Engineer: The target is a BolA/IbaG family iron-sulfur metabolism protein: MNQEELQAFLSEKLPDCSIRVSSPDGYHFEAEVVGERFEGMNRVKRQQTVYAVVSHLLADNTVHALSLKVRTPGEL

The starting nanobody, numbered sequentially, is: QVQLVESGGGSVQAGGSLRLSCAASGRSVSDFLMAWFRQAPGKERENVAVIMWGGDSTYYAESVKGRFTISRDNAKNTVYLQMNSLKPEDTAVYYCAAQEFGDTLSFEPSAMDYWGQGTQVTVSS

Co-folded model of the target and the binder:
Amino acid sequence: MNQEELQAFLSEKLPDCSIRVSSPDGYHFEAEVVGERFEGMNRVKRQQTVYAVVSHLLADNTVHALSLKVRTPGEL
Amino acid sequence: QVQLVESGGGSVQAGGSLRLSCAASGRSVSDFLMAWFRQAPGKERENVAVIMWGGDSTYYAESVKGRFTISRDNAKNTVYLQMNSLKPEDTAVYYCAAQEFGDTLSFEPSAMDYWGQGTQVTVSS
């Protein structure tokens, strides 16, 4: 799994969000997720929402680690 | 700081069941991602089951799906691993682990902030 593949996957699963993925080392991934759906959600709920669509990739070692920044458009 | 103590290990015949317990002290188990790992002789420690922060979401290694269940009892500050239909391949030291809530999620051993001492499970033919 590379950063373009993960970005495409997240964009498909979260079509209402802007997704940017980077992985300088090919093992640790960082994702910025921006979407109005996160309005009114605290940080725990935002993280859980995104992790729910990718956690199987962590469980099968396709992705070793994923760091998230989850924001609304108004927080930019 | 949290301290984790596993119990419930032992010897059992193939096809049998065991329930492991992980009692926490110092902080609530609901504040962490809680996980069970196992390590067989000569093998690397591997994730078996995860229960996520602040929720009911659980994840399992493919080799144990349908046989093992992770659960959390916040009143007893304890996490359980119910192991059914045990096989000789399940023989290992089982470890309870906790990961602080943060920006990064990983099920790798290196991502866990706290570990128990382990409890031996032996499954004989």
């Amino acid at each position: 799994m590379n950063q373009e593949e993960l970005q495409a996957f997240l964009s498909e699963k979260l079509p209402d969000c802007s997704i940017r993925v980077s992985s300088p080392d090919g093992y640790h991934f960082e994702a910025e997720v921006v979407g109005e759906r996160f309005e009114g959600m605290n940080r725990v709920k935002r993280q859980q929402t995104v992790y729910a669509v990718v956690s199987h990739l962590l469980a099968d070692n396709t992705v070793h680690a994923l760091s998230l920044k989850v924001r609304t458009p108004g927080e930019l | 700081q949290v301290q984790l103590v596993e119990s419930g290990g032992g010897s059992v015949q193939a096809g049998g069941s065991l329930r492991l317990s992980c009692a926490a002290s110092g902080r609530s188990v609901s504040d962490f991602l809680m996980a069970w790992f196992r390590q067989a002789p000569g093998k690397e420690r591997e994730n078996v089951a995860v229960i996520m922060w602040g929720g009911d979401s659980t994840y399992y290694a493919e080799s144990v799906k349908g046989r093992f269940t992770i659960s959390r009892d916040n009143a007893k500050n304890t996490v359980y691993l119910q192991m059914n239909s045990l096989k000789p391949e399940d023989t290992a030291v089982y470890y309870c682990a906790a990961q602080e809530f943060g920006d990064t999620l990983s099920f790798e051993p290196s991502a866990m902030d706290y570990w128990g001492q382990g409890t031996q499970v032996t499954v004989s033919s």

Analyst: Every structure and outcome here comes from a prediction model, with no binding measured.

Engineer: How does changing the binder's glycine 55 to leucine affect the bound state?

Analyst: Its predicted stability is essentially unaltered. Gly55, in CDR2, has no steady contact. Leucine reaches the target's helical Gln48, to no evident benefit, so Gly55 stays.

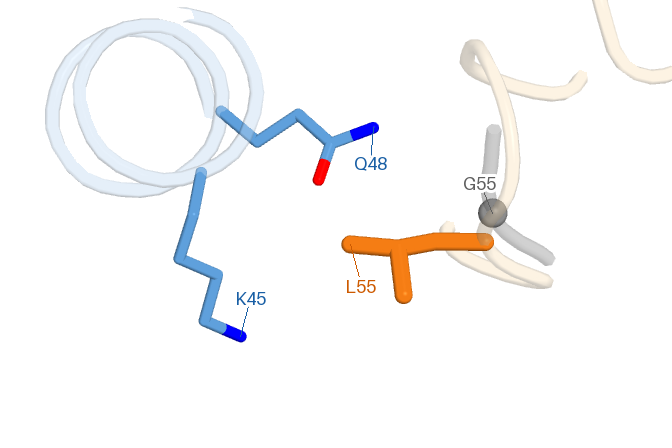
Glycine 55 to leucine near target Lys45 and Gln48, with the old side chain gray, the new orange and target residues blue. These views use one predicted model apiece and draw its polar contacts as dashes; only those that persist from model to model count as bonds in the text.

Engineer: Would a variant with threonine 104 to aspartate and phenylalanine 107 to alanine beat the incumbent?

Analyst: Probably not; it is predicted to fall far short, with no reliable bound arrangement. In CDR3, Thr104 hydrogen-bonds to the target's Ser67, and Phe107 covers its Leu58 and Ala59. Either the added charge or the lost hydrophobic bulk could be responsible.

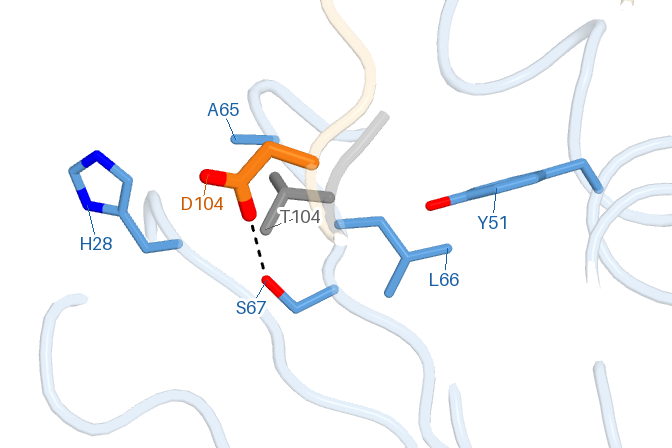
Threonine 104 to aspartate, with target Ala65, Leu66 and Ser67.

Engineer: Does phenylalanine 107 to leucine make a weaker binder?

Analyst: Not weaker, just equivalent in the model. Leucine still covers the target's Leu58 and Ala59, suggesting this greasy patch needs no aromatic ring. Binder Met52 also meets target Tyr51, but the incumbent stands.

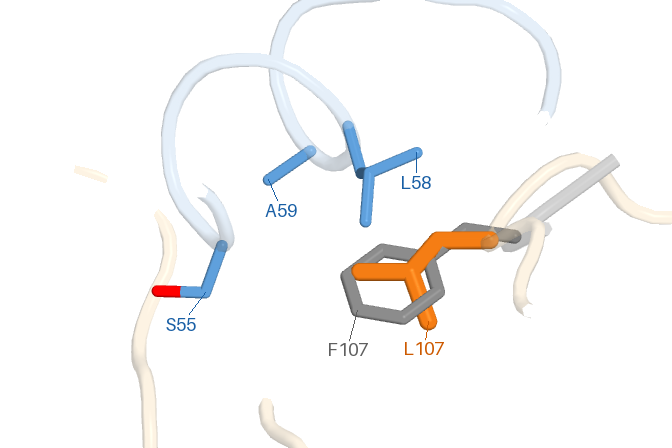
Phenylalanine 107 to leucine beside target Leu58 and Ala59.

Engineer: What do glycine 54 to threonine and leucine 105 to arginine do to the complex?

Analyst: They greatly destabilise the predicted complex, leaving its geometry uncertain. Gly54 only grazes the target's Gln48, whereas Leu105 nestles against its Tyr51 and Leu58. A charge there is plausibly costly, though threonine may contribute.

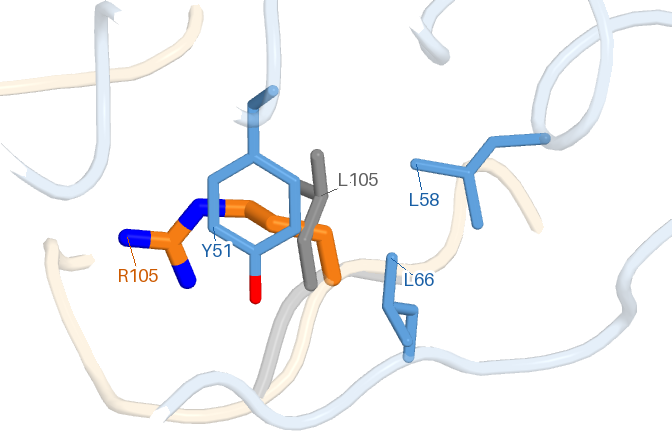
Leucine 105 to arginine, with target Tyr51, Leu58 and Leu66.

Engineer: If built, would glycine 55 to tyrosine outdo the incumbent?

Analyst: Most likely, yes; it is predicted to bind better and becomes the incumbent. Tyr55 rests against the target's Gln48, where glycine had no stable contact. Leucine reached that residue too, so the contact alone doesn't explain the gain; perhaps a flat ring suits the glutamine's amide better.

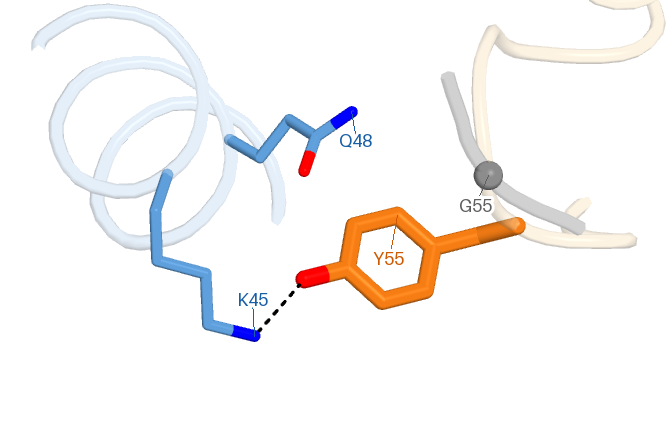
Glycine 55 to tyrosine near target Lys45 and Gln48.

Engineer: Is binding weaker with leucine 105 to isoleucine and glutamate 108 to aspartate?

Analyst: Yes, weaker by prediction. Ile105 still touches the target's Tyr51 and Leu58 but loses the backbone hydrogen bond to Tyr51. The shorter Asp108, also in CDR3, still leans on target His64 without glutamate's hydrogen bond. Either change could matter.

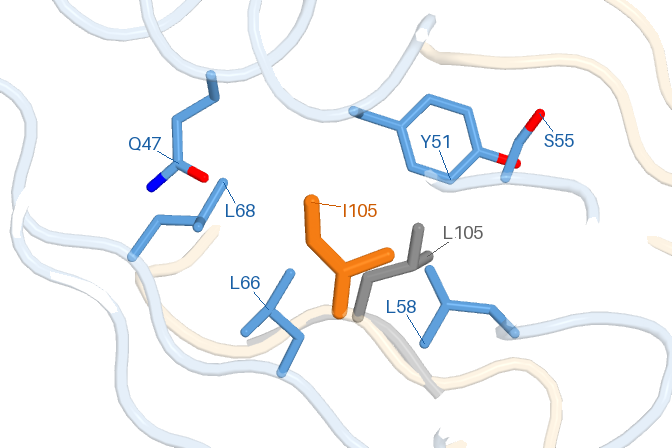
Leucine 105 to isoleucine among target Tyr51, Leu58 and Leu66.

Engineer: How would you characterise the impact of leucine 105 to lysine?

Analyst: The modelled complex is severely destabilised, with no trustworthy placement of the binder. Leu105 both packs against the target's Tyr51 and Leu58 and pairs backbones with its strand residue Leu66. This lone substitution suggests that the site tolerates positive charge poorly, consistent with the arginine variant.

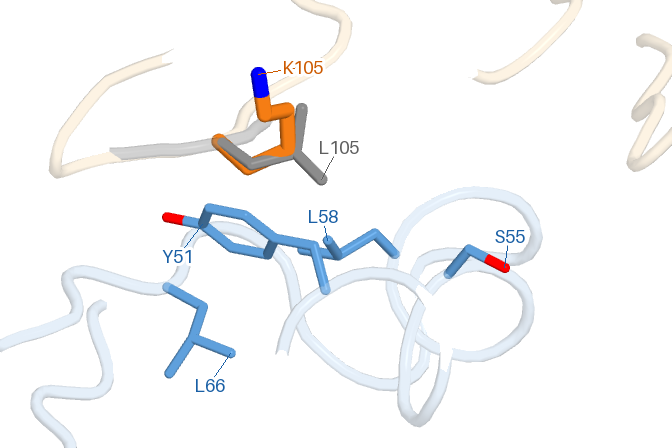
Leucine 105 to lysine, with target Tyr51, Leu58 and Leu66.

Engineer: Would glycine 54 to tyrosine with tyrosine 59 to valine beat the incumbent?

Analyst: Most likely, yes; predicted binding improves, and both substitutions carry forward. In CDR2, Tyr54 gains the target's hydrophobic Val44, while the smaller Val59 keeps target Ser55 but gives up target Ala59. Binder Met52 also settles against target Gln48, and binder Asp103 hydrogen-bonds to target Gln47. Broader coverage of the helix may help, but the credit can't yet be divided.

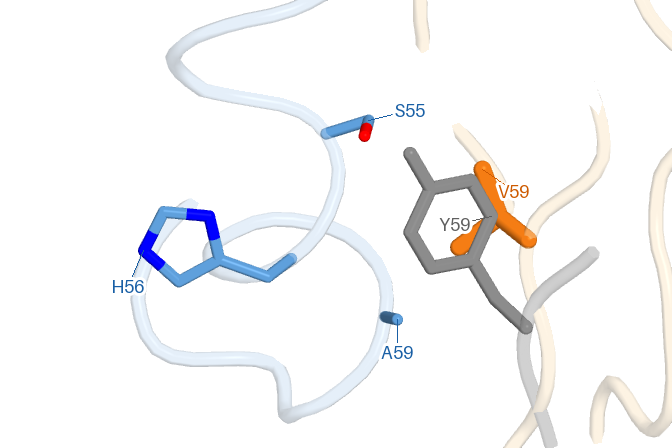
Tyrosine 59 to valine near target Ser55, His56 and Ala59.

Engineer: Does serine 110 to aspartate weaken binding?

Analyst: No, predicted binding is about equal. Neither residue makes a lasting target contact from this CDR3 position, which probably explains the indifference. Ser110 stays.

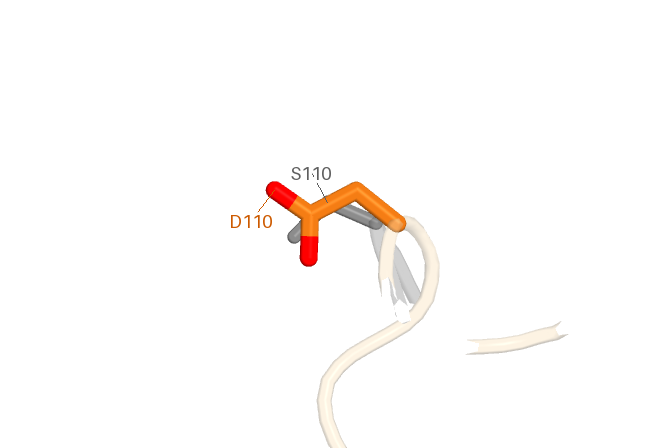
Serine 110 to aspartate, with no target residue close enough to draw.

Engineer: How does the bound state respond to tyrosine 54 to tryptophan and phenylalanine 101 to isoleucine?

Analyst: It is predicted to be far less stable. Trp54 leaves the target's Val44 for its Gln48 and Tyr51, which binder Met52 and Trp53 respectively stop packing against. In CDR3, Ile101 loses phenylalanine's hold on target Arg43, Val44 and Gln47. Both rings thus leave Val44, and binder Val59 reaching target Ala59 apparently cannot compensate.

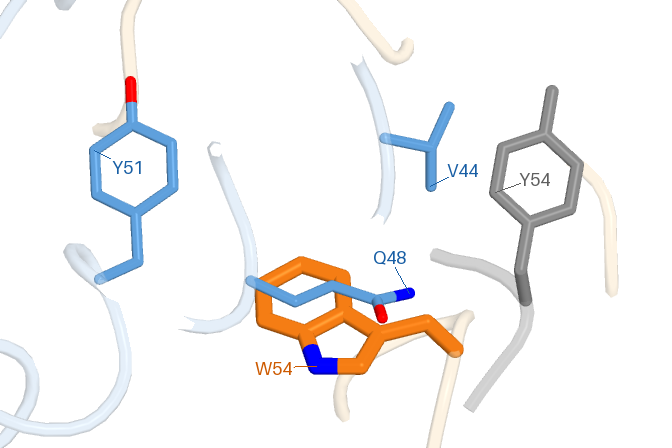
Tyrosine 54 to tryptophan, with target Val44, Gln48 and Tyr51.

Engineer: Would glycine 102 to alanine with phenylalanine 107 to leucine surpass the incumbent?

Analyst: Probably not; it falls short in the model. Leu107 keeps the target's Leu58 and Ala59, while Ala102, like glycine, only brushes its helix. Binder Tyr54 gains a backbone hydrogen bond to target Gln48, but binder Trp53 loses target Tyr51. Leu107 was neutral earlier, so I suspect alanine constrains CDR3, though the background now differs.

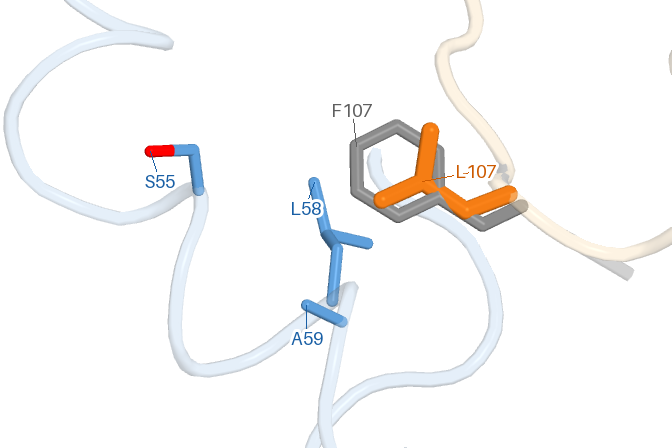
Phenylalanine 107 to leucine, with target Ser55, Leu58 and Ala59.

Engineer: Do aspartate 103 to glutamine and leucine 105 to valine make a weaker binder?

Analyst: Yes, a much weaker one is predicted. Neutral Gln103 loses the salt bridge to the target's Arg43 and the hydrogen bond to its Gln47, and the shorter Val105 no longer reaches its Leu58. Binder Tyr55 picks up target Lys45, while binder Met52 loses target Gln48. Both substituted positions keep their backbone hydrogen bonds, suggesting that those alone are insufficient.

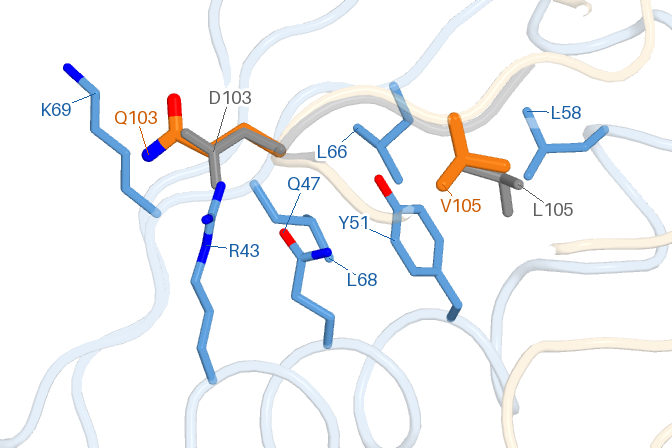
Aspartate 103 to glutamine and leucine 105 to valine, with target Arg43, Gln47, Tyr51 and Leu58.

Engineer: What is the impact of tyrosine 54 to serine and tyrosine 55 to glycine?

Analyst: The computed bound state is destabilised. The rings lay against the target's Val44 and Gln48, which the small replacements hardly reach. Binder Met52 also loses target Gln48, and binder Asp103 its bond to target Gln47, so the rings may support neighbouring contacts.

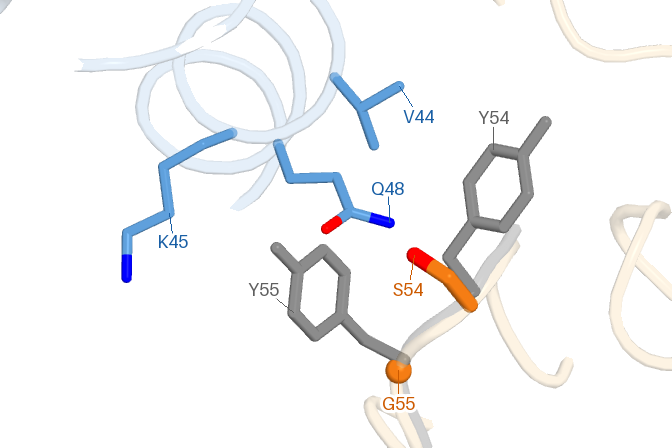
Tyrosine 54 to serine and tyrosine 55 to glycine near target Val44, Lys45 and Gln48.

Engineer: Could tyrosine 54 to arginine with phenylalanine 101 to leucine beat the incumbent?

Analyst: Probably not; predicted binding is weaker. Arg54 abandons the target's Val44, and Leu101 keeps Val44 but loses its Arg43 and Gln47. Binder Trp53 replaces Met52 against target Gln48. Broad rings seem to cover this helix better, though neither substitution is isolated.

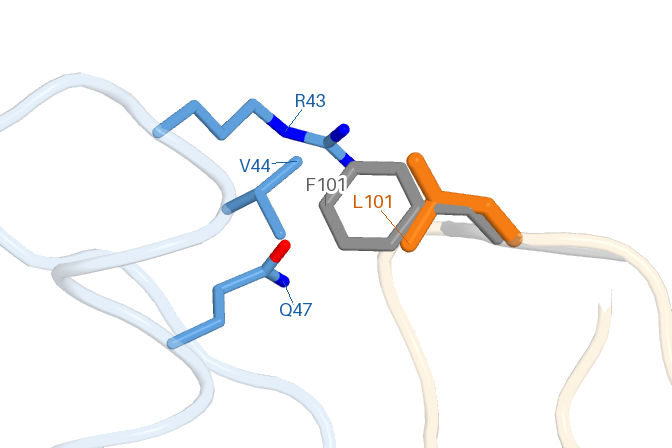
Phenylalanine 101 to leucine, with target Arg43, Val44 and Gln47.

Engineer: Is the binder weaker with tyrosine 54 to phenylalanine?

Analyst: Not weaker, just comparable in the prediction. Phenylalanine still sits on the target's Val44, although binder Met52 loses target Gln48. The hydroxyl appears dispensable, but with no gain, Tyr54 stays.

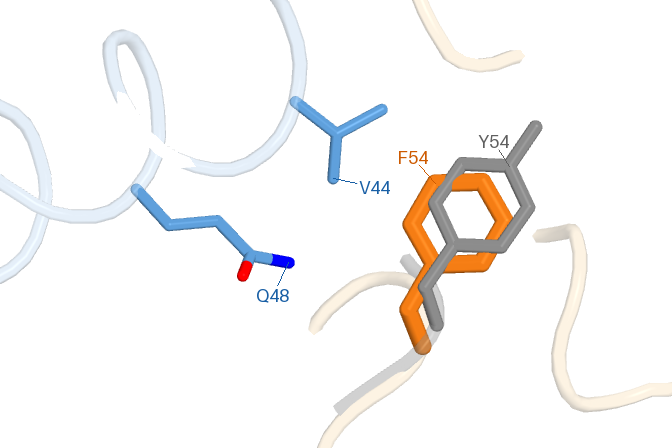
Tyrosine 54 to phenylalanine beside target Val44 and Gln48.

Engineer: How does glutamate 108 to glutamine affect the bound state?

Analyst: It is greatly stabilised in the model, and this variant becomes the incumbent. Gln108 still leans on the target's His64 but hydrogen-bonds to its loop residue Asn61 instead. The amide keeps glutamate's reach, sheds its charge and can donate hydrogen bonds, which may suit this loop better.

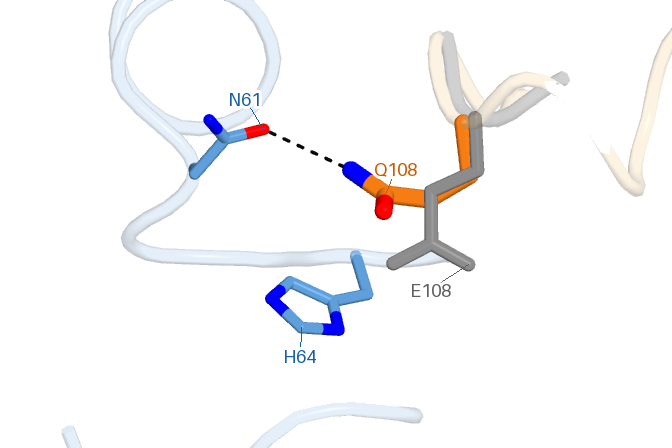
Glutamate 108 to glutamine beside target Asn61 and His64.

Engineer: Which design comes out best overall?

Analyst: The one carrying Tyr54, Tyr55, Val59 and Gln108, with a confidently modelled interface and far better predicted binding than the start: QVQLVESGGGSVQAGGSLRLSCAASGRSVSDFLMAWFRQAPGKERENVAVIMWYYDSTVYAESVKGRFTISRDNAKNTVYLQMNSLKPEDTAVYYCAAQEFGDTLSFQPSAMDYWGQGTQVTVSS

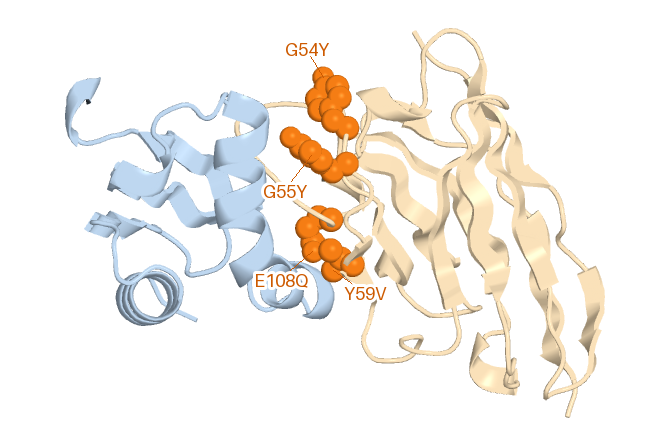
The final complex, target pale blue and binder pale orange, with side chains that differ from the start as orange spheres.

Engineer: What does this target want from a binder?

Analyst: The predictions favor a CDR3 that pairs backbones with the target's Leu66 and Leu68. Its Phe101 covers target Arg43, Val44 and Gln47, its acidic Asp103 meets Arg43, and its Thr104 bonds to Ser67. Leucine at binder 105 fits against target Tyr51 and Leu58, phenylalanine or leucine at 107 covers Leu58 and Ala59, and neutral glutamine at 108 engages Asn61 and His64.

In CDR2, they favor tyrosine or phenylalanine at 54 and tyrosine at 55, over the target's Val44 and Gln48, with Trp53 against its Tyr51.

They argue most clearly against positive charge at binder 105. From paired substitutions, and so less certainly, they also disfavor isoleucine or valine there, losing the charge at 103, enlarging Gly102, or giving up the rings at 54, 55 and 101.